# Gripping a surface of helices and loops

How does an antibody hold a surface where so much of the available chemistry is backbone? Our site, on a DUF6883 domain-containing protein from Verrucomicrobia subdivision 6, mixes polar helical residues with loops rich in proline and glycine.

Here is the target: MSSHDWQIEKSKITDYLLNERHPQGKAKALWFQSHGFHRKKWRVLLNSIRALLENRESEVMTNSPFGCRIVIRGTIPTPQGNPVRIITVWQRDRQTLAPRLITAYPDRR

And here is the starting antibody Fv: VH: DVQLQESGPGLVKPSQSLSLTCSVTGYSISNQALWNWIRQFPGNKLEWMGYIDNEGRISYNPSLKNRVSITRDTSKNQFFLKLNSVTAEDTARYYCTRKYSLSDYWGQGTLVTVSA VL: DIVMTQSQKFMSTSVGDRVSITCKASQNINEYLAWYQQKPGQSPKLLIYSADSRSTGVPDRFTGSGSGTDFTLTINNMKSEDLADYFCQQRFTSPMTFGAGTKLELK

Predicted starting complex, target first:
């Protein structure tokens, strides 16, 4: 399945990953914003996450009765110009559906 | 109110090392940012040389990899450029810059001439 | 390395004109493109980041456009203070490379 079919909802980016007022997402939003991502240009982060899918450093799948959870690690470009390492979490609800983005955050080591 | 000021010798002999200091005021170099060195040659061509980030991680232009060293002293709020084995082709105006999020601050630049 | 090509080194223009400066990347850089303005005797100043977003304090007569490999900086209603060198820079992959610049001159 092509990574072009993987779903990244606008609201996941604008209302969560780049929303510094979100109760659970605030720390993630502030981190992405410190690297030059911002809500008004949400497609910039979307495109960086798609670039990660083309250059995955690792991929871990976990099956459950509710589908498959996919964890992908890799490096993304940033508007600031430094690459950063992130973790993205995806959910495939059924084998016939494309995975959808659940969250993204810094890959701390 | 963030200011960056380059300093160092303006004249360096071929085969020696070029050493420059960037003194930063109004912002701690330990705070989130990229601390870059960029040079501008005669004829206006710009070349990114490298950065050191707030965690001390380094990235260098591969064309300079074996000659360039970027370091910092957080207690003095300064970061440094060392370029080894210089030639006349290293004659340029050297800038230090801060890149943070959507902002971009440049120093005034300092001219370094490499001449016998 | 990604080569950034500004095909025109010089552009003659008049106050009030609409001026477009182009920049072409040798490979896809998505929208990770910055534009800088440099006036004589000054350090470069960031105008545009992420291809089309104005930096703080940049007049709205400056607009950026493009993605992928082809990018344009447009100055609407050219003013005398806009006479400068203009450089593009890609920020997609290291090393972050610049175009050779375009100088705006009066006719």
């Amino acid at each position: 399945m092509s990574s072009h079919d993987w779903q990244i909802e606008k609201s996941k980016i604008t209302d969560y990953l780049l929303n510094e007022r979100h109760p659970q997402g605030k720390a993630k939003a502030l981190w992405f914003q410190s690297h030059g991502f911002h809500r008004k240009k949400w497609r910039v982060l979307l495109n960086s996450i798609r670039a990660l899918l083309e250059n995955r450093e690792s991929e871990v799948m976990t099956n459950s009765p509710f589908g498959c959870r996919i964890v992908i690690r890799g490096t993304i470009p940033t508007p600031q110009g430094n690459p950063v390492r992130i973790i993205t979490v995806w959910q495939r609800d059924r084998q016939t559906l494309a995975p959808r983005l659940i969250t993204a955050y810094p890959d701390r080591r | 109110d963030v200011q960056l000021q380059e300093s160092g010798p303006g004249l360096v002999k071929p085969s020696q090392s070029l050493s420059l200091t960037c003194s930063v005021t109004g912002y701690s170099i330990s705070n989130q940012a990229l601390w870059n060195w960029i040079r501008q040659f005669p004829g206006n061509k710009l070349e990114w040389m490298g950065y050191i980030d707030n965690e001390g991680r380094i990235s260098y232009n591969p064309s300079l990899k074996n000659r360039v060293s970027i370091t910092r002293d957080t207690s003095k709020n300064q970061f440094f450029l060392k370029l080894n084995s210089v030639t006349a082709e290293d004659t340029a105006r050297y800038y230090c810059t801060r890149k943070y999020s959507l902002s971009d601050y440049w120093g005034q630049g300092t001219l370094v001439t490499v001449s016998a | 390395d990604i080569v950034m090509t500004q095909s025109q080194k010089f552009m003659s223009t008049s106050v009030g004109d609409r001026v477009s400066i182009t920049c072409k990347a040798s490979q896809n850089i998505n929208e990770y493109l910055a534009w800088y303005q440099q006036k004589p005797g000054q350090s470069p100043k960031l105008l545009i980041y992420s291809a089309d977003s104005r930096s703080t304090g940049v007049p709205d007569r400056f607009t950026g456009s493009g993605s992928g490999t082809d990018f344009t900086l447009t100055i609407n209603n050219m003013k005398s203070e806009d006479l400068a060198d203009y450089f593009c820079q890609q920020r997609f992959t290291s090393p972050m490379t610049f175009g050779a610049g375009t100088k705006l001159e009066l006719k």

Numbering runs sequentially along each chain, without an antibody scheme. Every structure and binding effect we discuss is inferred by computation, not observed. Each variant is compared with the parent, the best design so far.

## 1. Heavy 101 and light 50

We begin with proline in place of heavy Ser101 and arginine in place of light Ser50, a pair expected to hurt badly. Ser101 hydrogen-bonds to target Gln33, Ser34 and Gln80, while Ser50 only grazes the target. The variant cannot be placed reliably, so explanations are tentative: proline may disrupt backbone bonding, or arginine may crowd the site.

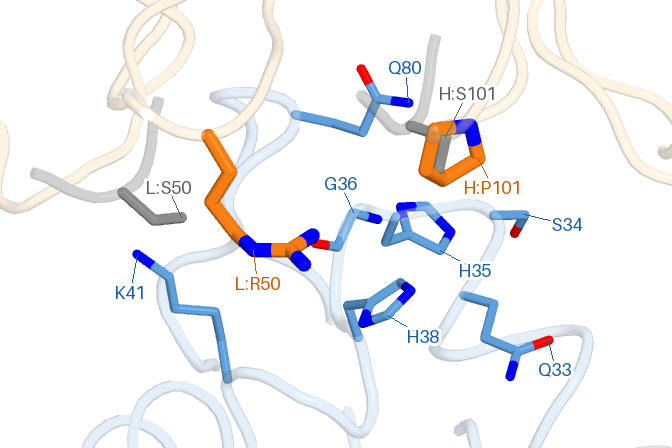
Proline at heavy 101 and arginine at light 50 near target Ser34 and Lys41, with old side chains gray, new ones orange and target residues blue. Dashes in these pictures mark polar contacts in a single prediction; the text follows the consensus of the predictions, so the two can differ.

## 2. Heavy 32 and light 32

Asparagine in place of heavy Gln32, with tryptophan in place of light Tyr32, is expected to make little difference. The shorter amide loses its hydrogen bond to target His35. Tryptophan covers the same patch as tyrosine, target Val44 and Pro77 through Pro79, but touches Ser48 without bonding to it. We keep the parent.

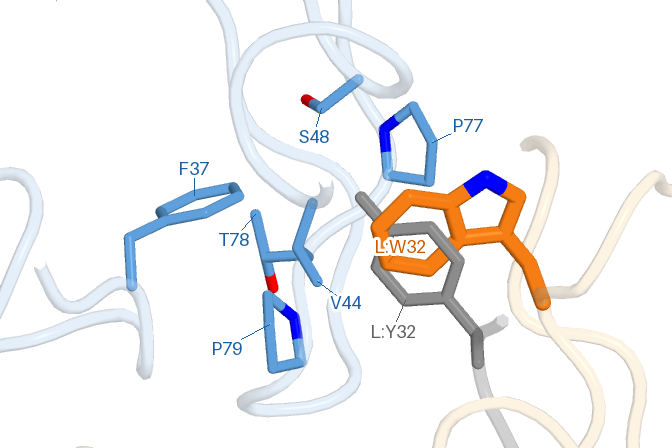
Tryptophan at light 32 with target Val44, Ser48 and Pro77.

## 3. Heavy 102 and light 49

Now take phenylalanine in place of heavy Leu102 and asparagine in place of light Tyr49. Together they are expected to help, and become the parent. The ring, in CDR-H3, adds target Gln33 and Phe37 to leucine's contacts with Gly36 and His38. In the framework, where tyrosine merely brushes target His38, asparagine hydrogen-bonds to the Pro79 backbone. Either could explain the gain.

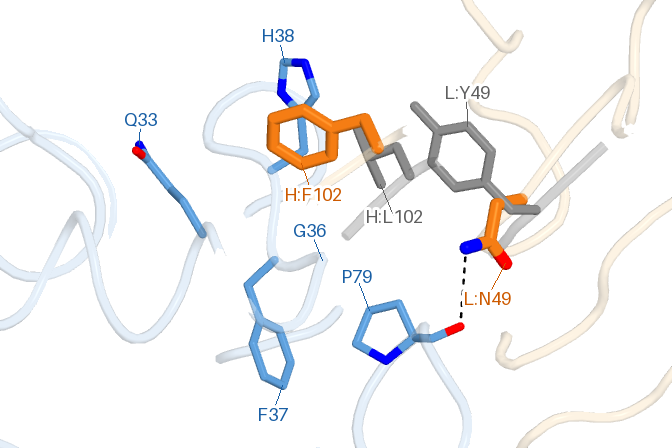
Phenylalanine at heavy 102 and asparagine at light 49 with target Phe37, His38 and Pro79.

## 4. Light 31 and 50

Proline in place of light Glu31, plus aspartate in place of light Ser50, is expected to hurt severely. Proline still touches target Val44 but cannot keep glutamate's hydrogen bond to Asn47. Aspartate settles against target Val44 and Pro79 and bonds through backbone to Lys41, while light Asn49 loses its bond. Burying a charge there may be costly.

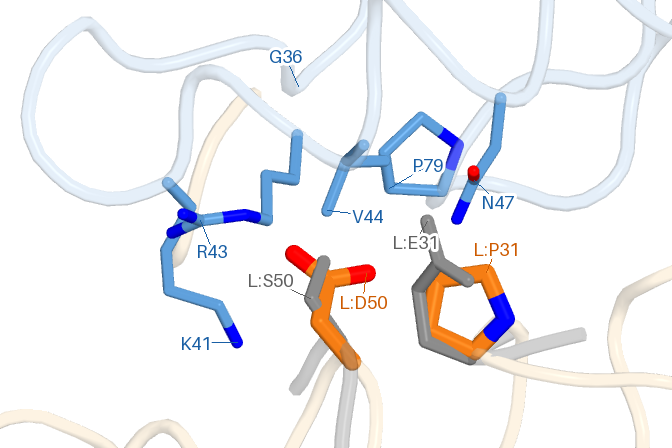
Proline at light 31 and aspartate at light 50 with target Lys41, Val44 and Asn47.

## 5. Light 52 and 96

With tryptophan in place of light Asp52 and histidine in place of light Met96, the change is expected to hurt greatly. Tryptophan lies against target Lys41 but forfeits aspartate's salt bridge. Histidine retains methionine's contact with target Gly81 and adds a bond to its backbone. The lost charge pairing seems the likelier cause.

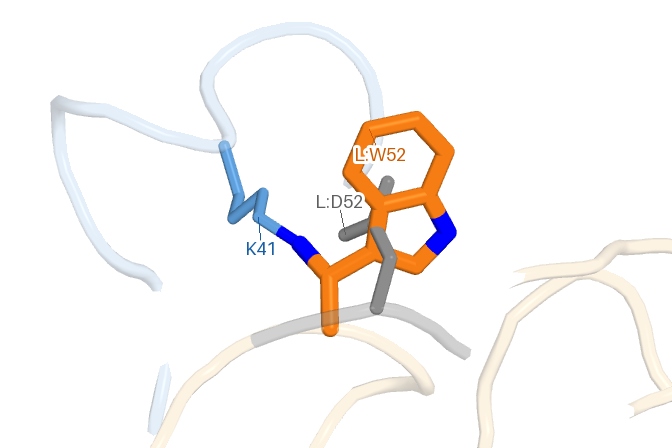
Tryptophan at light 52 beside target Lys41.

## 6. Heavy 32 and light 49

Next come glycine in place of heavy Gln32 and tyrosine in place of light Asn49, which are expected to hurt considerably. Glycine gives up the packing on target Ser34, and the restored tyrosine gives up the bond to the Pro79 backbone. Two separate holds disappear, and we cannot apportion the cost.

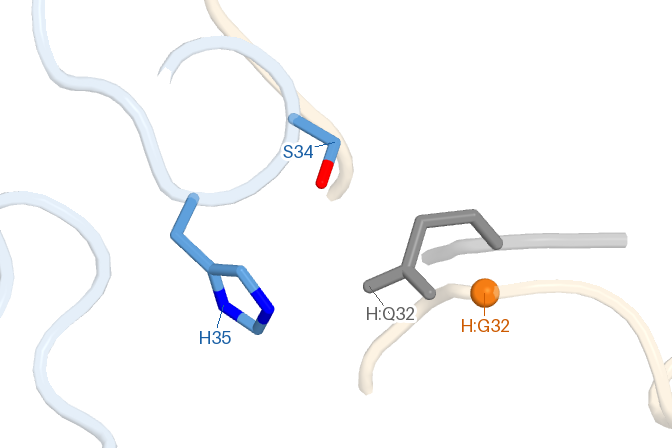
Glycine at heavy 32 near target Ser34 and His35.

## 7. Heavy 34 and light 53

Methionine in place of heavy Leu34 and asparagine in place of light Ser53 are expected to hurt sharply. Methionine meets target Asn82 just as leucine does, while asparagine largely loses serine's contact with Lys41. Light Asn49 also loses its bond, which may contribute, but these shifts hardly explain so large an effect.

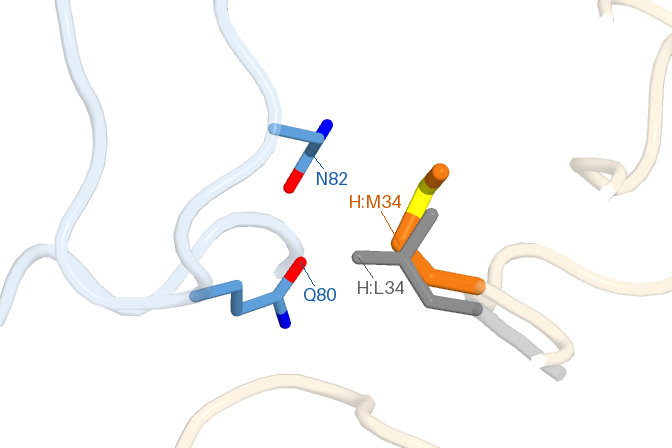
Methionine at heavy 34 with target Gln80 and Asn82.

## 8. Heavy 34 and light 53

Consider phenylalanine in place of heavy Leu34 and lysine in place of light Ser53. These are expected to hurt. Both keep their old partners and reach further, phenylalanine to target His35 and lysine to His38. Yet heavy Gln32 slips off target Ser34, and the new lysine sits against target Lys41, where like charges may repel.

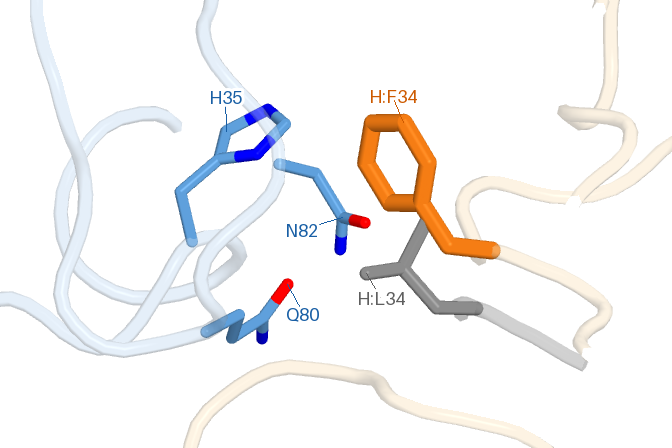
Phenylalanine at heavy 34 with target His35 and Asn82.

## 9. Heavy 51 and light 32

Aspartate in place of heavy Tyr51, alongside valine in place of light Tyr32, is expected to hurt. Aspartate scarcely reaches target Asn82, on which the ring rests in the parent. Valine loses target Val44, Ser48 and Pro77 and only skims Thr78 and Pro79. Both replacements may simply be too short.

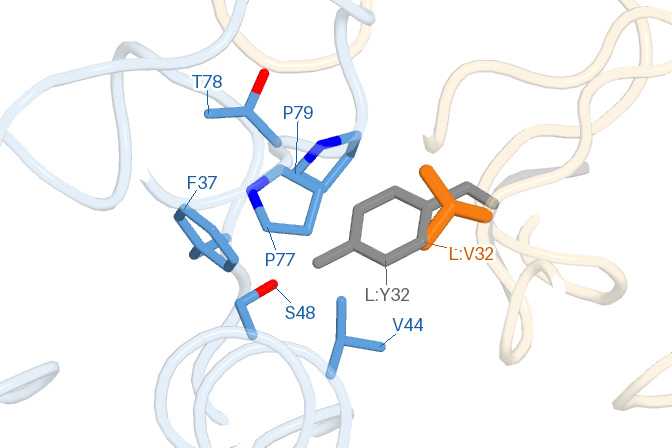
Valine at light 32 with target Ser48, Pro77 and Pro79.

## 10. Heavy 57 and 102

Putting asparagine in place of heavy Arg57 and leucine in place of heavy Phe102 is expected to leave binding about the same. Neither residue at 57 engages the target steadily. Leucine keeps only target His38 among the ring's partners. The ring therefore looks dispensable, suggesting that light Asn49 supplies much of the gain in variant 3. The parent stays.

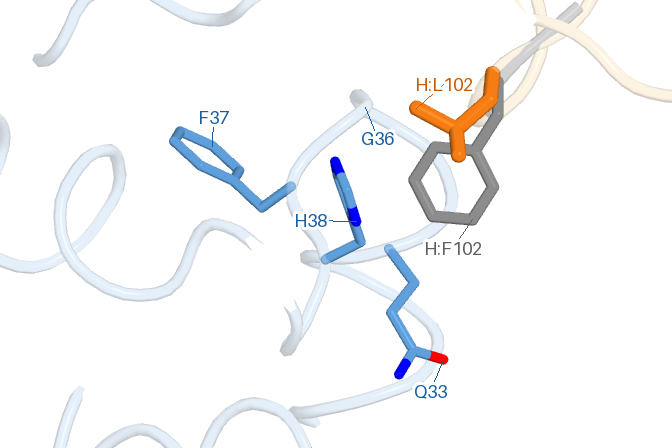
Leucine at heavy 102 with target Gly36, Phe37 and His38.

## 11. Heavy 101 and light 32

Glycine in place of heavy Ser101 and methionine in place of light Tyr32 are expected to help, and we carry both forward. Glycine keeps the backbone bond to target Ser34 but drops those to Gln33 and Gln80. Methionine retains target Pro77 and Thr78, losing tyrosine's other contacts, including the Ser48 bond. These losses do not explain the gain; perhaps the flexible residues let the loops settle with less strain.

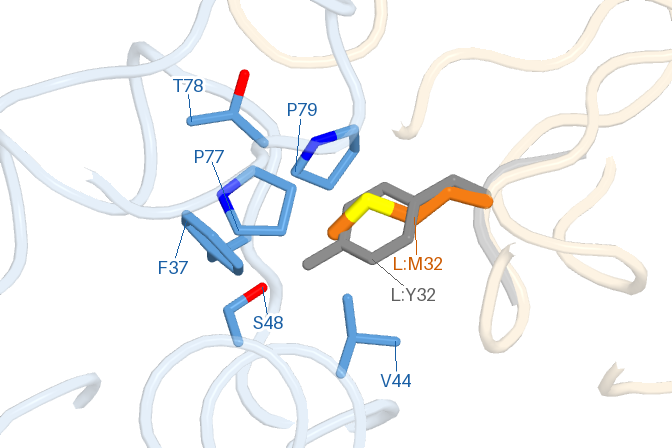
Methionine at light 32 with target Pro77 and Thr78.

## 12. Heavy 100 and light 91

What about valine in place of heavy Tyr100 and serine in place of light Arg91? They are expected to hurt. Valine loses most of the ring's contact with target Ser34. Serine preserves arginine's bond to the target Pro79 backbone but not its packing along Pro79, Gln80 and Gly81, and light Asn49 loses its bond. Side-chain length probably matters here.

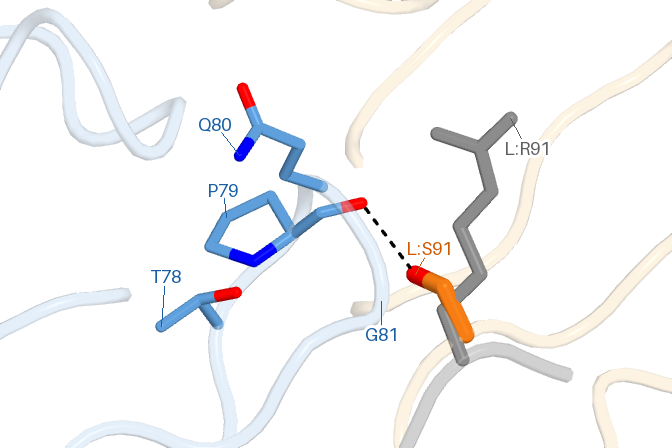
Serine at light 91 with target Pro79, Gln80 and Gly81.

## 13. Heavy 51 and light 49

This variant, with aspartate in place of heavy Tyr51 and serine in place of light Asn49, is expected to hurt. Aspartate again falls short of target Asn82. Serine, though able to hydrogen-bond, apparently cannot reach the Pro79 backbone as asparagine does. A new bond from heavy Lys99 to target Gln80 does not compensate.

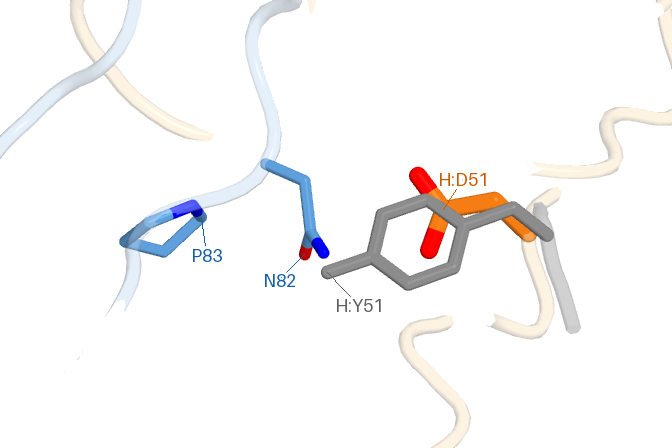
Aspartate at heavy 51 near target Asn82 and Pro83.

## 14. Heavy 104 and light 94

Glutamate in place of heavy Asp104, paired with leucine in place of light Ser94, is expected to help, giving a new parent. Neither original residue steadily touches the target, nor does glutamate. Leucine, in CDR-L3, reaches target Pro83, a natural hydrophobic partner. Heavy Lys99 also gains a bond to the Gln80 backbone, so an indirect contribution from glutamate is possible.

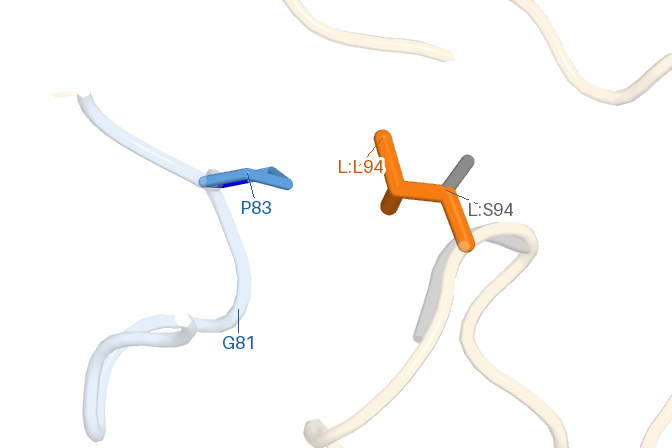
Leucine at light 94 with target Gly81 and Pro83.

## 15. Heavy 102 and light 33

Tyrosine in place of heavy Phe102 and valine in place of light Leu33 are expected to have little effect. Tyrosine keeps the packing on target Gly36, Phe37 and His38 and adds a bond to the Phe37 backbone, perhaps merely replacing one to water. Light 33 stays off the interface, and we retain the parent.

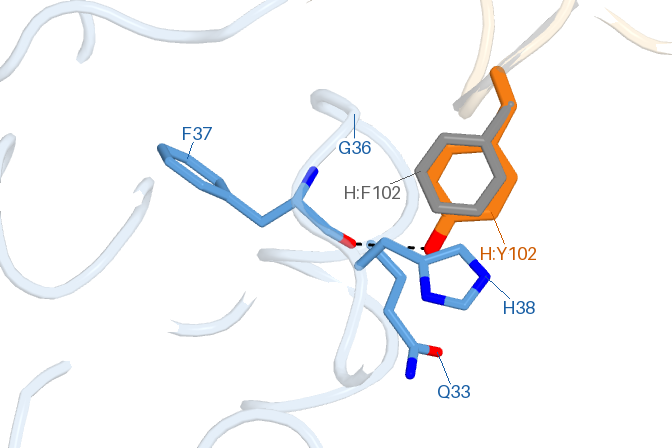
Tyrosine at heavy 102 with target Gly36, Phe37 and His38.

## What this target wants

Variant 14 is the best overall, predicted to bind far better than the start. It carries heavy Gly101, Phe102 and Glu104 with light Met32, Asn49 and Leu94.

Its sequence is: VH: DVQLQESGPGLVKPSQSLSLTCSVTGYSISNQALWNWIRQFPGNKLEWMGYIDNEGRISYNPSLKNRVSITRDTSKNQFFLKLNSVTAEDTARYYCTRKYGFSEYWGQGTLVTVSA VL: DIVMTQSQKFMSTSVGDRVSITCKASQNINEMLAWYQQKPGQSPKLLINSADSRSTGVPDRFTGSGSGTDFTLTINNMKSEDLADYFCQQRFTLPMTFGAGTKLELK

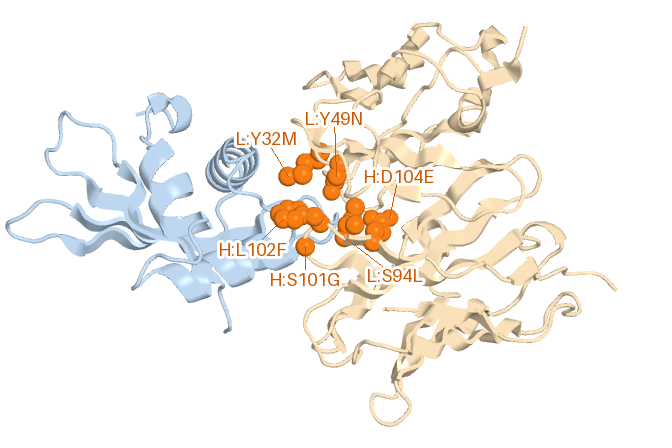
The final complex, with the target pale blue, the binder pale orange and side chains that differ from the start as orange spheres.

Because the mutations come in pairs, individual preferences remain inferences. Along the target loop from Pro77 to Pro83, the predictions favor backbone hydrogen bonds surrounded by packing. Light Asn49 and Arg91 bond to the Pro79 backbone, while light Met32, Phe92, Leu94 and Met96 supply nonpolar surface, and heavy Leu34 and Tyr51 flank Asn82.

Around target Ser34, they favor heavy Gln32 and Tyr100, with glycine at heavy 101 maintaining the backbone bond. Heavy 102 accepts leucine or an aromatic ring. Acidic light Glu31 and Asp52 suit target Asn47 and Lys41.

They disfavor proline at heavy 101 or light 31, charge at light 50, replacing light Ser53, and shortening the side chains that reach the target's proline-rich loop. Extra contacts alone are no reason to expect tighter binding.